The target is a surface-adhesin protein E-like domain-containing protein from Pseudomonadota, and the sequence used may be a single domain of it. The binding site lay mainly across its beta strands and the adjoining loops, where hydrophobic side chains sit among polar and charged ones.

Target sequence: MNKLITVILGLLLSSACYASGNWVKIMENEDAVLFLDKDSITQTQVEHVKRAELIFNNKKNAYSTVTVYEINCKSKQDHRVKISDYEKADAQGKLLGSQVINEPLEPADQRAVDLICH

Starting minibinder, 83 residues: SEEALLKKAGRRSRKSFVRAVINDPEQAEKFGDETLEELREEYGEDAVREVIARAAEAAGGSEDRDEYLKKLFEEIARFLDSQ

The predicted pose of the binder on its target:
Amino acid sequence: MNKLITVILGLLLSSACYASGNWVKIMENEDAVLFLDKDSITQTQVEHVKRAELIFNNKKNAYSTVTVYEINCKSKQDHRVKISDYEKADAQGKLLGSQVINEPLEPADQRAVDLICH
Amino acid sequence: SEEALLKKAGRRSRKSFVRAVINDPEQAEKFGDETLEELREEYGEDAVREVIARAAEAAGGSEDRDEYLKKLFEEIARFLDSQ
């Protein structure tokens, strides 16, 4: 058996366990649920600016979008810097697309500030 | 606001997503209508109408839905590249 395939399978199983075990639900309505991955929170090279991943599950079509946010914890502004779309909920299945972006800074949602900026 | 954060967080990777779907008929069928609606919301009805017209022309009257959807996503990709 190919050792690369074995390693990838093991890593995928471990990642699934981490994802389900350390996500905090930020909000939910009848169409979608949004999680913060607490293990994704990192300090960037820019003072006061942290990076975090939010996971969006669409309930209608059973797909997900992972978005990387950068948030300035002093000015309380954020923007998205990367988007990744997955075939299934919870960032599972095939990666359907990924794009680095640079949206304008805007006021951050207070719940995101409270969860990320501690 | 809560609705704004959910809407923003759910917005897909536009160009890369569209390109990945072009050669995947199952995904093209699943996401076709939603992708056009997103295009309409961001760029307006005229943009959607133009993309549909170019896709129909490129499909050359074919009745093959998979081929039409492929051409549709190709024209969406071309439109997005021009923005």
């Amino acid at each position: 058996m190919n050792k690369l395939i074995t390693v990838i399978l093991g890593l995928l199983l471990s990642s699934a366990c981490y994802a389900s075990g350390n996500w905090v639900k930020i909000m939910e309505n009848e169409d979608a649920v949004l999680f913060l991955d607490k293990d994704s929170i990192t300090q960037t090279q820019v003072e006061h600016v942290k990076r975090a991943e939010l996971i969006f599950n669409n309930k209608k079509n059973a797909y997900s979008t992972v978005t990387v946010y950068e948030i300035n914890c002093k000015s309380k502004q954020d923007h998205r810097v990367k988007i990744s779309d997955y075939e299934k909920a919870d960032a599972q299945g095939k990666l359907l697309g990924s794009q680095v972006i640079n949206e304008p800074l805007e006021p951050a949602d207070q719940r995101a500030v409270d969860l990320i900026c501690h | 606001s809560e609705e704004a954060l959910l809407k923003k967080a759910g917005r897909r990777s536009r160009k890369s997503f569209v390109r990945a779907v072009i050669n995947d008929p199952e995904q093209a069928e699943k996401f076709g209508d939603e992708t056009l609606e997103e295009l309409r919301e961001e760029y307006g009805e005229d943009a959607v109408r133009e993309v549909i017209a170019r896709a129909a022309e490129a499909a050359g009257g074919s009745e093959d839905r998979d081929e039409y959807l492929k051409k549709l996503f190709e024209e969406i990709a071309r439109f997005l590249d021009s923005q």

All structures and binding effects described here were computed, and none was measured.

At the start, the binder's helix 1 ran across the target's strands, from M27, L34 and F56 to I83, D85 and L96. Helix 2 met target N61, Y63, E87 and L96. Every mutation below was made in the binder, and each variant was compared with the parent sequence, meaning the best design up to that point.

## Variant 1: E34K

Binder E34, in helix 2, hydrogen-bonded to target N61 and Y63. With lysine there, predicted affinity fell, and the mutation was dropped. The variant had no reliable modelled pose, so its contacts could not be read. One plausible cause was the positive charge placed near the target loop that carries K60.

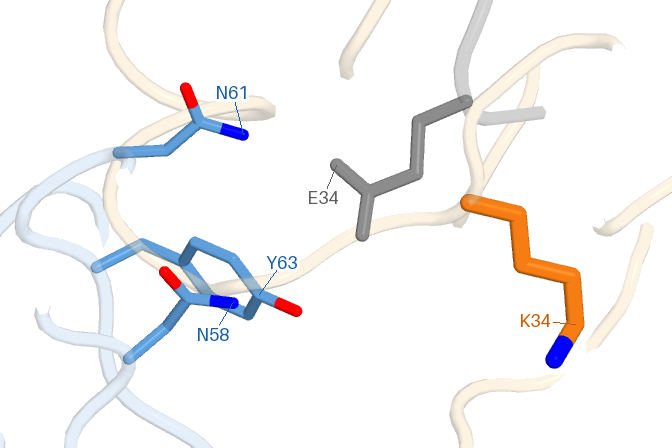
E34K near target N58, N61 and Y63, with the variant overlaid on the parent's pose, the old side chain in gray, the new one in orange and target residues in blue. In every panel, a dashed line is a polar contact in that particular model; the description keeps to bonds found in a majority of the models.

## Variant 2: Q27I

In helix 2, Q27 hydrogen-bonded to target E87 and rested against L96. Isoleucine left predicted affinity about level, and the parent sequence stayed. I27 touched both target residues but could not form the hydrogen bond, so hydrophobic packing may have made up for the lost polar contact.

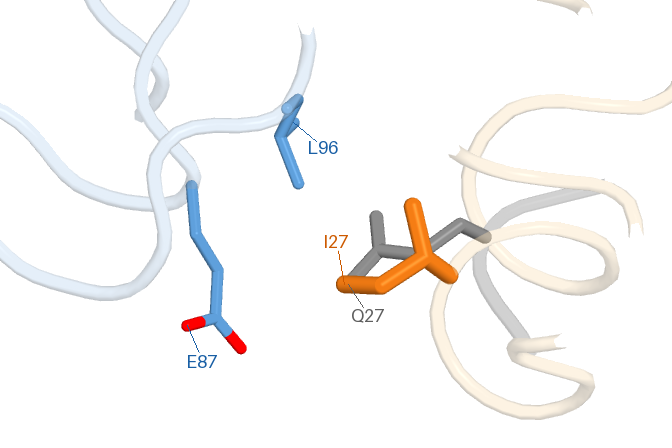
Q27I beside target E87 and L96.

## Variant 3: K8R/E34D

K8, in helix 1, formed salt bridges with target D78 and E106, lay against Y69 and R80, and made a backbone hydrogen bond to R80. E34 bonded to target N61 and Y63. The predicted effect of the pair was neutral, and neither mutation was kept. R8 retained both salt bridges and the R80 contacts but left Y69, while the shorter D34 reached only N61. Preserving both charges probably limited the disturbance.

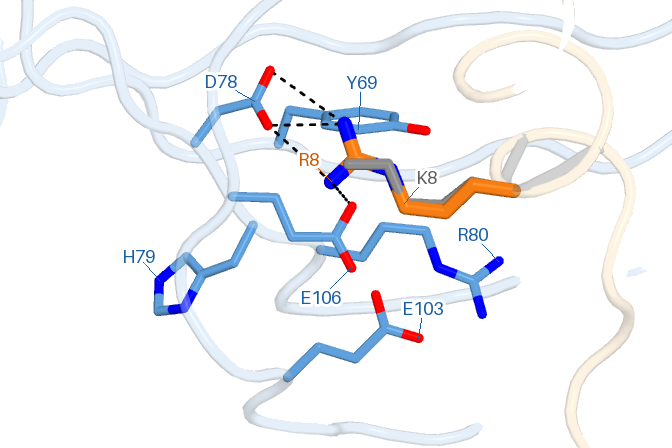
K8R among target Y69, D78, H79, R80, E103 and E106.

## Variant 4: L6I

L6, early in helix 1, sat against target M27 and F56. The isoleucine variant scored about even with the parent sequence and was set aside. I6 kept both contacts and added target A32 and L34. This hydrophobic patch apparently accepted either isomer, and touching more of it brought no predicted benefit.

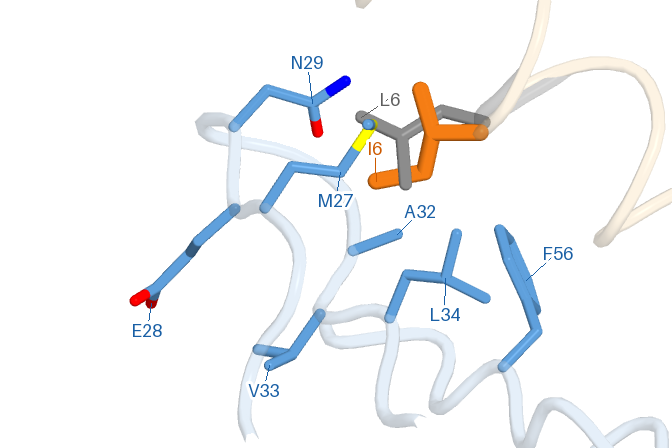
L6I with target M27, E28, N29, A32, V33, L34 and F56.

## Variant 5: L5M/K15R

Both positions lie in helix 1, where L5 contacted target M27, L34, Y69 and D109, and K15 only grazed Q99. Predicted affinity was essentially unchanged, so the parent sequence stood. M5 held all of leucine's partners except Y69, and R15 remained at the fringe. Both substitutions were conservative, which likely explained the flat result.

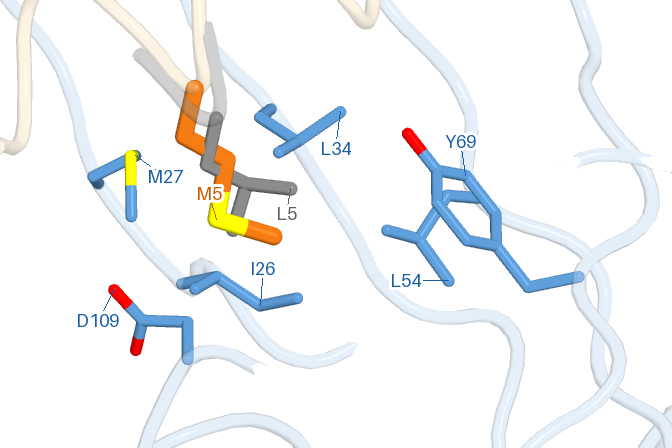
L5M with target I26, M27, L34, L54, Y69 and D109.

## Variant 6: E34S

Serine replaced the helix 2 glutamate that bonded to target N61 and Y63. The variant scored level with the parent sequence and was not adopted. S34 merely brushed N61, which suggested that neither the glutamate's hydrogen bonds nor its negative charge was essential. The trouble with lysine therefore seemed to come from what it introduced.

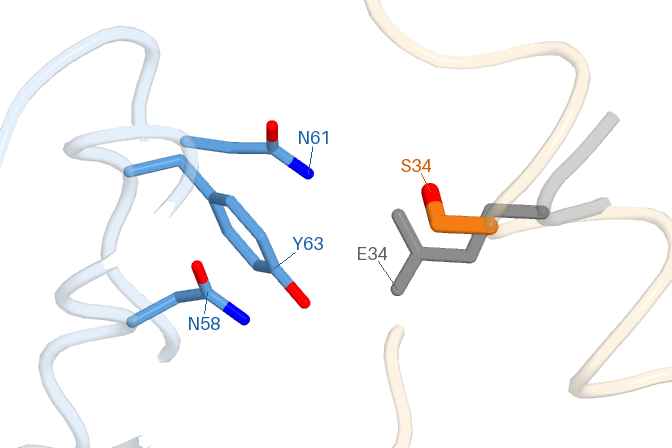
E34S near target N58, N61 and Y63.

## Variant 7: E34D

Here E34, with its bonds to target N61 and Y63, was shortened to aspartate with no accompanying mutation. The predicted effect was neutral, and glutamate stayed. D34 bonded only to N61, supporting the inference that the bond to Y63 was dispensable.

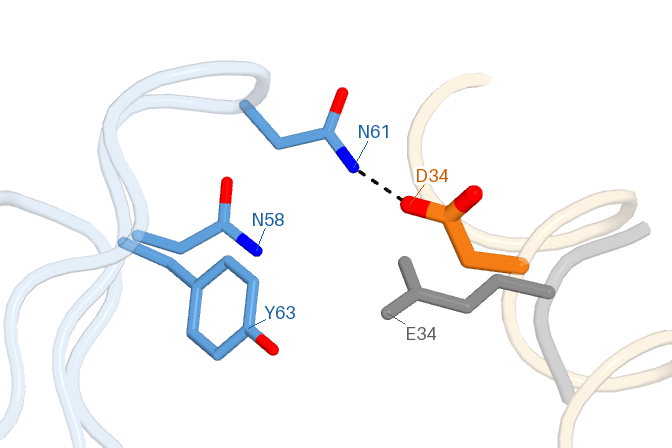
E34D near target N58, N61 and Y63.

## Variant 8: F31H

F31, in helix 2, lay against target Y63. Predicted affinity rose with histidine, and this variant became the parent sequence. H31 still rested on Y63, while binder R12 lost its hydrogen bond to that tyrosine, so these contacts did not explain the gain. A smaller, more polar ring may have suited a spot bordered by the target's polar N61 loop.

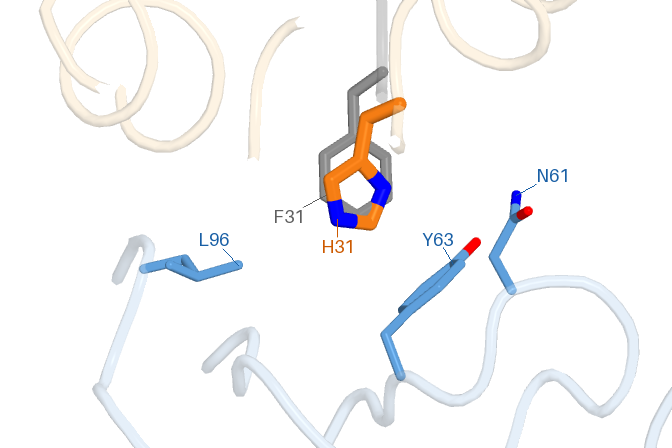
F31H with target N61, Y63 and L96.

## Variant 9: A20S/E34K

A20, in helix 1, touched target L96. In the new parent sequence, E34 hydrogen-bonded to target N58, N61 and Y63 and also leaned on Y63. The double mutant scored far below its parent and was discarded. No dependable pose emerged. Lysine had already been unfavorable alone, and a serine hydroxyl against leucine may have added a penalty, although A20S was not isolated.

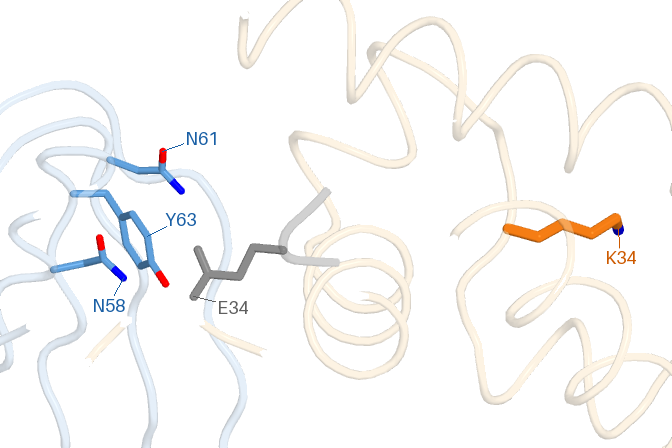
E34K near target N58, N61 and Y63, with the variant superposed on the parent's pose.

## Variant 10: S1D/L5I

S1, at the binder's N-terminus, grazed target D109 and R111, while L5 contacted M27, L34 and D109. Predicted affinity held steady, and the pair was not carried forward. D1 found no stable partner and I5 lost target L34. Elsewhere, binder K8 lost target Y69 and D78, and binder Q27 lost its bond to E87. These contacts were perhaps individually weak, or were offset by new packing of binder S13 on target Q99.

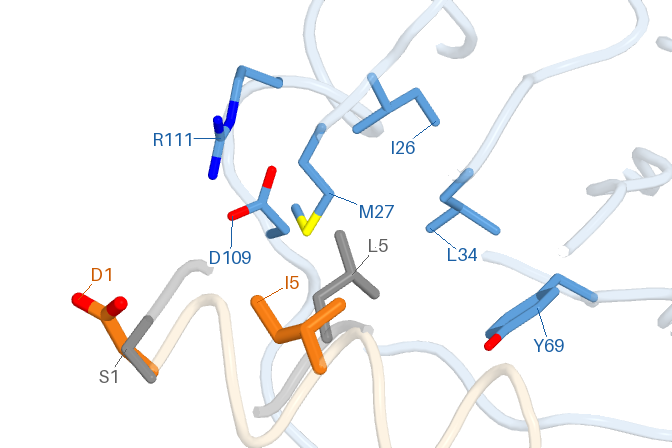
L5I and S1D with target I26, M27, L34, Y69, D109 and R111.

## Variant 11: L5I/R11M/F17I

All three positions lie in helix 1. L5 touched target M27, L34 and D109, and F17 touched D85 and L96. R11 made a backbone hydrogen bond to target R80, with the two positive charges close together. The predicted effect was strongly positive, and the triple mutant became the parent sequence.

The binder shifted on the target. I5 touched only M27, M11 had no stable contact, and I17 lay against Y63 and D85, with a backbone hydrogen bond to D85. Relief of the repulsion between the arginines was a plausible cause, although binder R12 now approached target R80 instead. With three mutations and a changed pose, no single one could be credited.

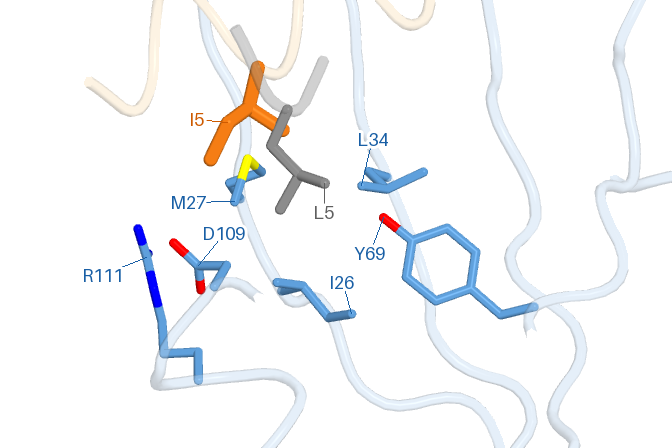
L5I with target I26, M27, L34, Y69, D109 and R111.

## Variant 12: E3D/L6F

Near the start of helix 1, E3 hydrogen-bonded to and lay against target N29, and L6 contacted M27, E28 and N29. Predicted affinity fell sharply, and both mutations were rejected. The pose moved again. F6 spread onto target A32, V33, L34 and F56, but D3 lost N29, and binder E2 lost both target M27 and its salt bridge with R111. The bulky ring may have displaced this end of the helix, though the shortened acid could also have been responsible.

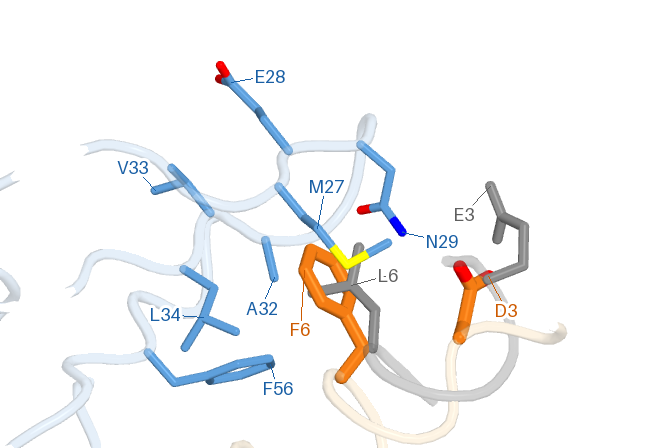
L6F and E3D with target M27, E28, N29, A32, V33, L34 and F56.

## Variant 13: I17F

I17 lay against target Y63 and D85 and made a backbone hydrogen bond to D85. With phenylalanine restored, the variant scored above the parent sequence and replaced it. F17 gave up D85 and spanned target Y63 and L96, probably because the larger aromatic side chain covered that surface more fully. This suggested that variant 11 had gained despite F17I.

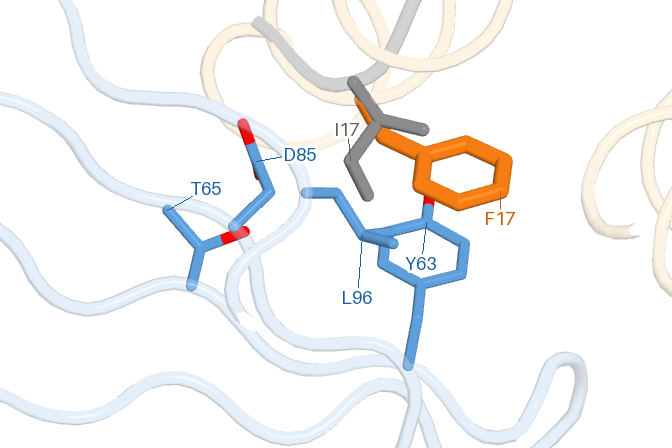
I17F with target Y63, T65, D85 and L96.

## Variant 14: I5L/A20S/E34K

In helix 1, I5 touched target M27 and A20 touched L96, while E34 in helix 2 now rested against K60 and N61. The predicted effect was strongly negative, and the parent sequence was retained. As with every variant carrying K34, the binder could not be placed with confidence. The parent's contact with target K60 made charge repulsion a more credible explanation, but the three mutations could not be separated.

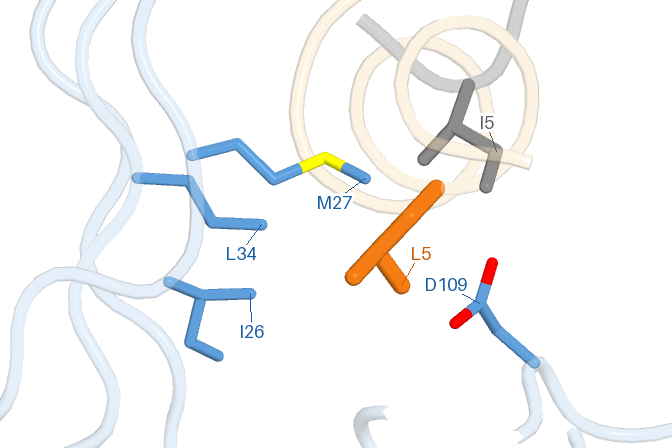
I5L with target I26, M27, L34 and D109.

## Variant 15: I5L/E34Q

I5 again started from its lone contact with target M27, and E34 from its contacts with K60 and N61. Predicted affinity rose, making this the new parent sequence. L5 regained target L34 and D109, and Q34 kept both of the glutamate's partners. Binder L6 also recovered target F56, R12 formed a salt bridge with target E106, and H31 bonded to the backbone of N61.

Leucine may have seated helix 1 better, or a neutral amide may have suited the loop, but neither mutation was tested alone. The result did point to A20S, E34K or both as the source of the loss in variant 14.

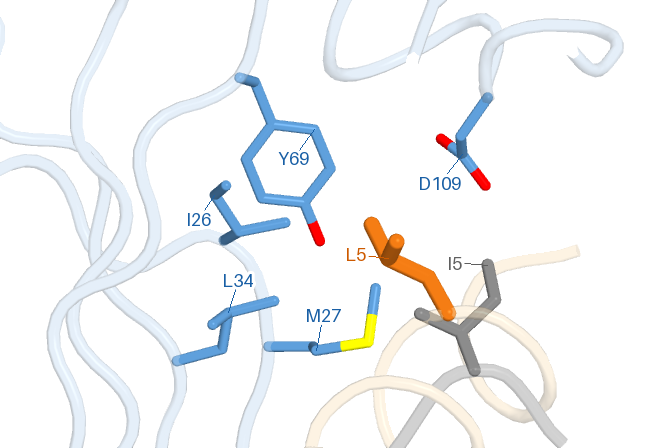
I5L with target I26, M27, L34, Y69 and D109.

## Variant 16: Q27N

Q27 still bonded to target E87 and touched L96. The asparagine variant scored on a par with the parent sequence and was not kept. N27 preserved the hydrogen bond but no longer reached L96. Together with Q27I, this suggested that the position could manage with either contact.

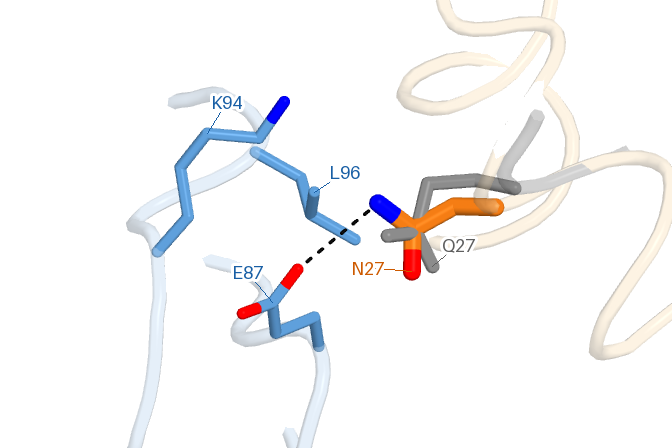
Q27N with target E87, K94 and L96.

## Variant 17: E38T

E38, further along helix 2, hydrogen-bonded to target N58. Threonine lowered predicted affinity, so glutamate was retained. T38 bonded to target N61 and lay against Y63 instead. Some new contacts appeared along helix 1, but binder D24 lost its salt bridge with target K94 and H31 lost its bond to the N61 backbone. The short, branched side chain may have drawn helix 2 into a less favorable position.

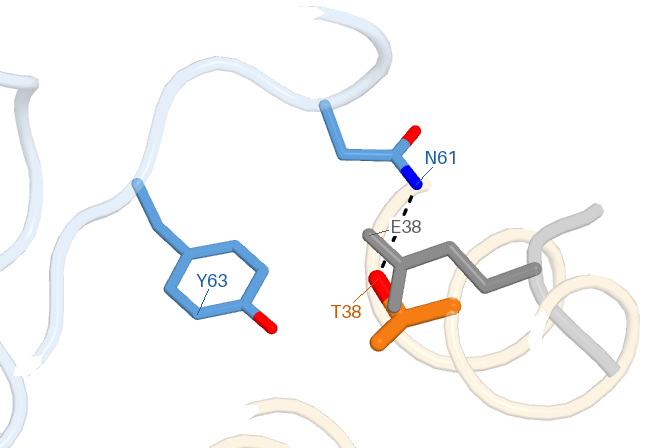
E38T near target N61 and Y63, with the parent binder overlaid on the variant's pose.

## The resulting design

The best design was variant 15. It scored far above the starting sequence and had a confidently predicted interface. Since positions 5 and 17 had returned to their original residues, its net mutations were R11M/F31H/E34Q.

Final sequence: SEEALLKKAGMRSRKSFVRAVINDPEQAEKHGDQTLEELREEYGEDAVREVIARAAEAAGGSEDRDEYLKKLFEEIARFLDSQ

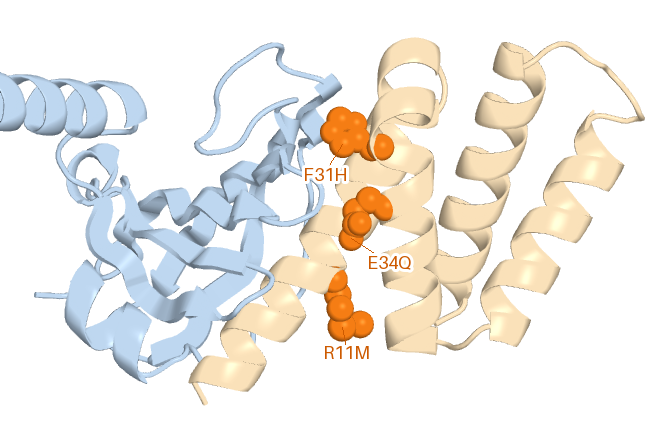
The whole final complex, with the target in pale blue, the binder in pale orange and side chains that differ from the start as orange spheres.

## What the predictions favored

On helix 1, the predictions favored aliphatic side chains at binder positions 5 and 6, over the patch formed by target M27, L34 and F56. The best design had leucine at both, with A9 and S13 also against F56. Further along, phenylalanine outscored isoleucine at position 17, bridging target Y63 and L96, and A20 sat against L96. Position 11 ended as an uncharged methionine in place of an arginine that had been near target R80, though that mutation was never isolated.

Polar contacts completed the modelled interface. Binder E2 paired with target R111, R12 with E103 and E106, and D24 with K94, while S13 and S16 bonded to target T65 and D85. On helix 2, the predictions preferred histidine to phenylalanine at position 31 and glutamate to threonine at 38, facing target N61 and N58 respectively. Position 34 accepted acidic or neutral polar residues, and position 27 accepted an amide or isoleucine.

The predictions argued most consistently against lysine at binder position 34, beside target K60. They also disfavored E3D/L6F, despite the phenylalanine's wider contact, and left A20S suspect, although it only ever appeared alongside E34K.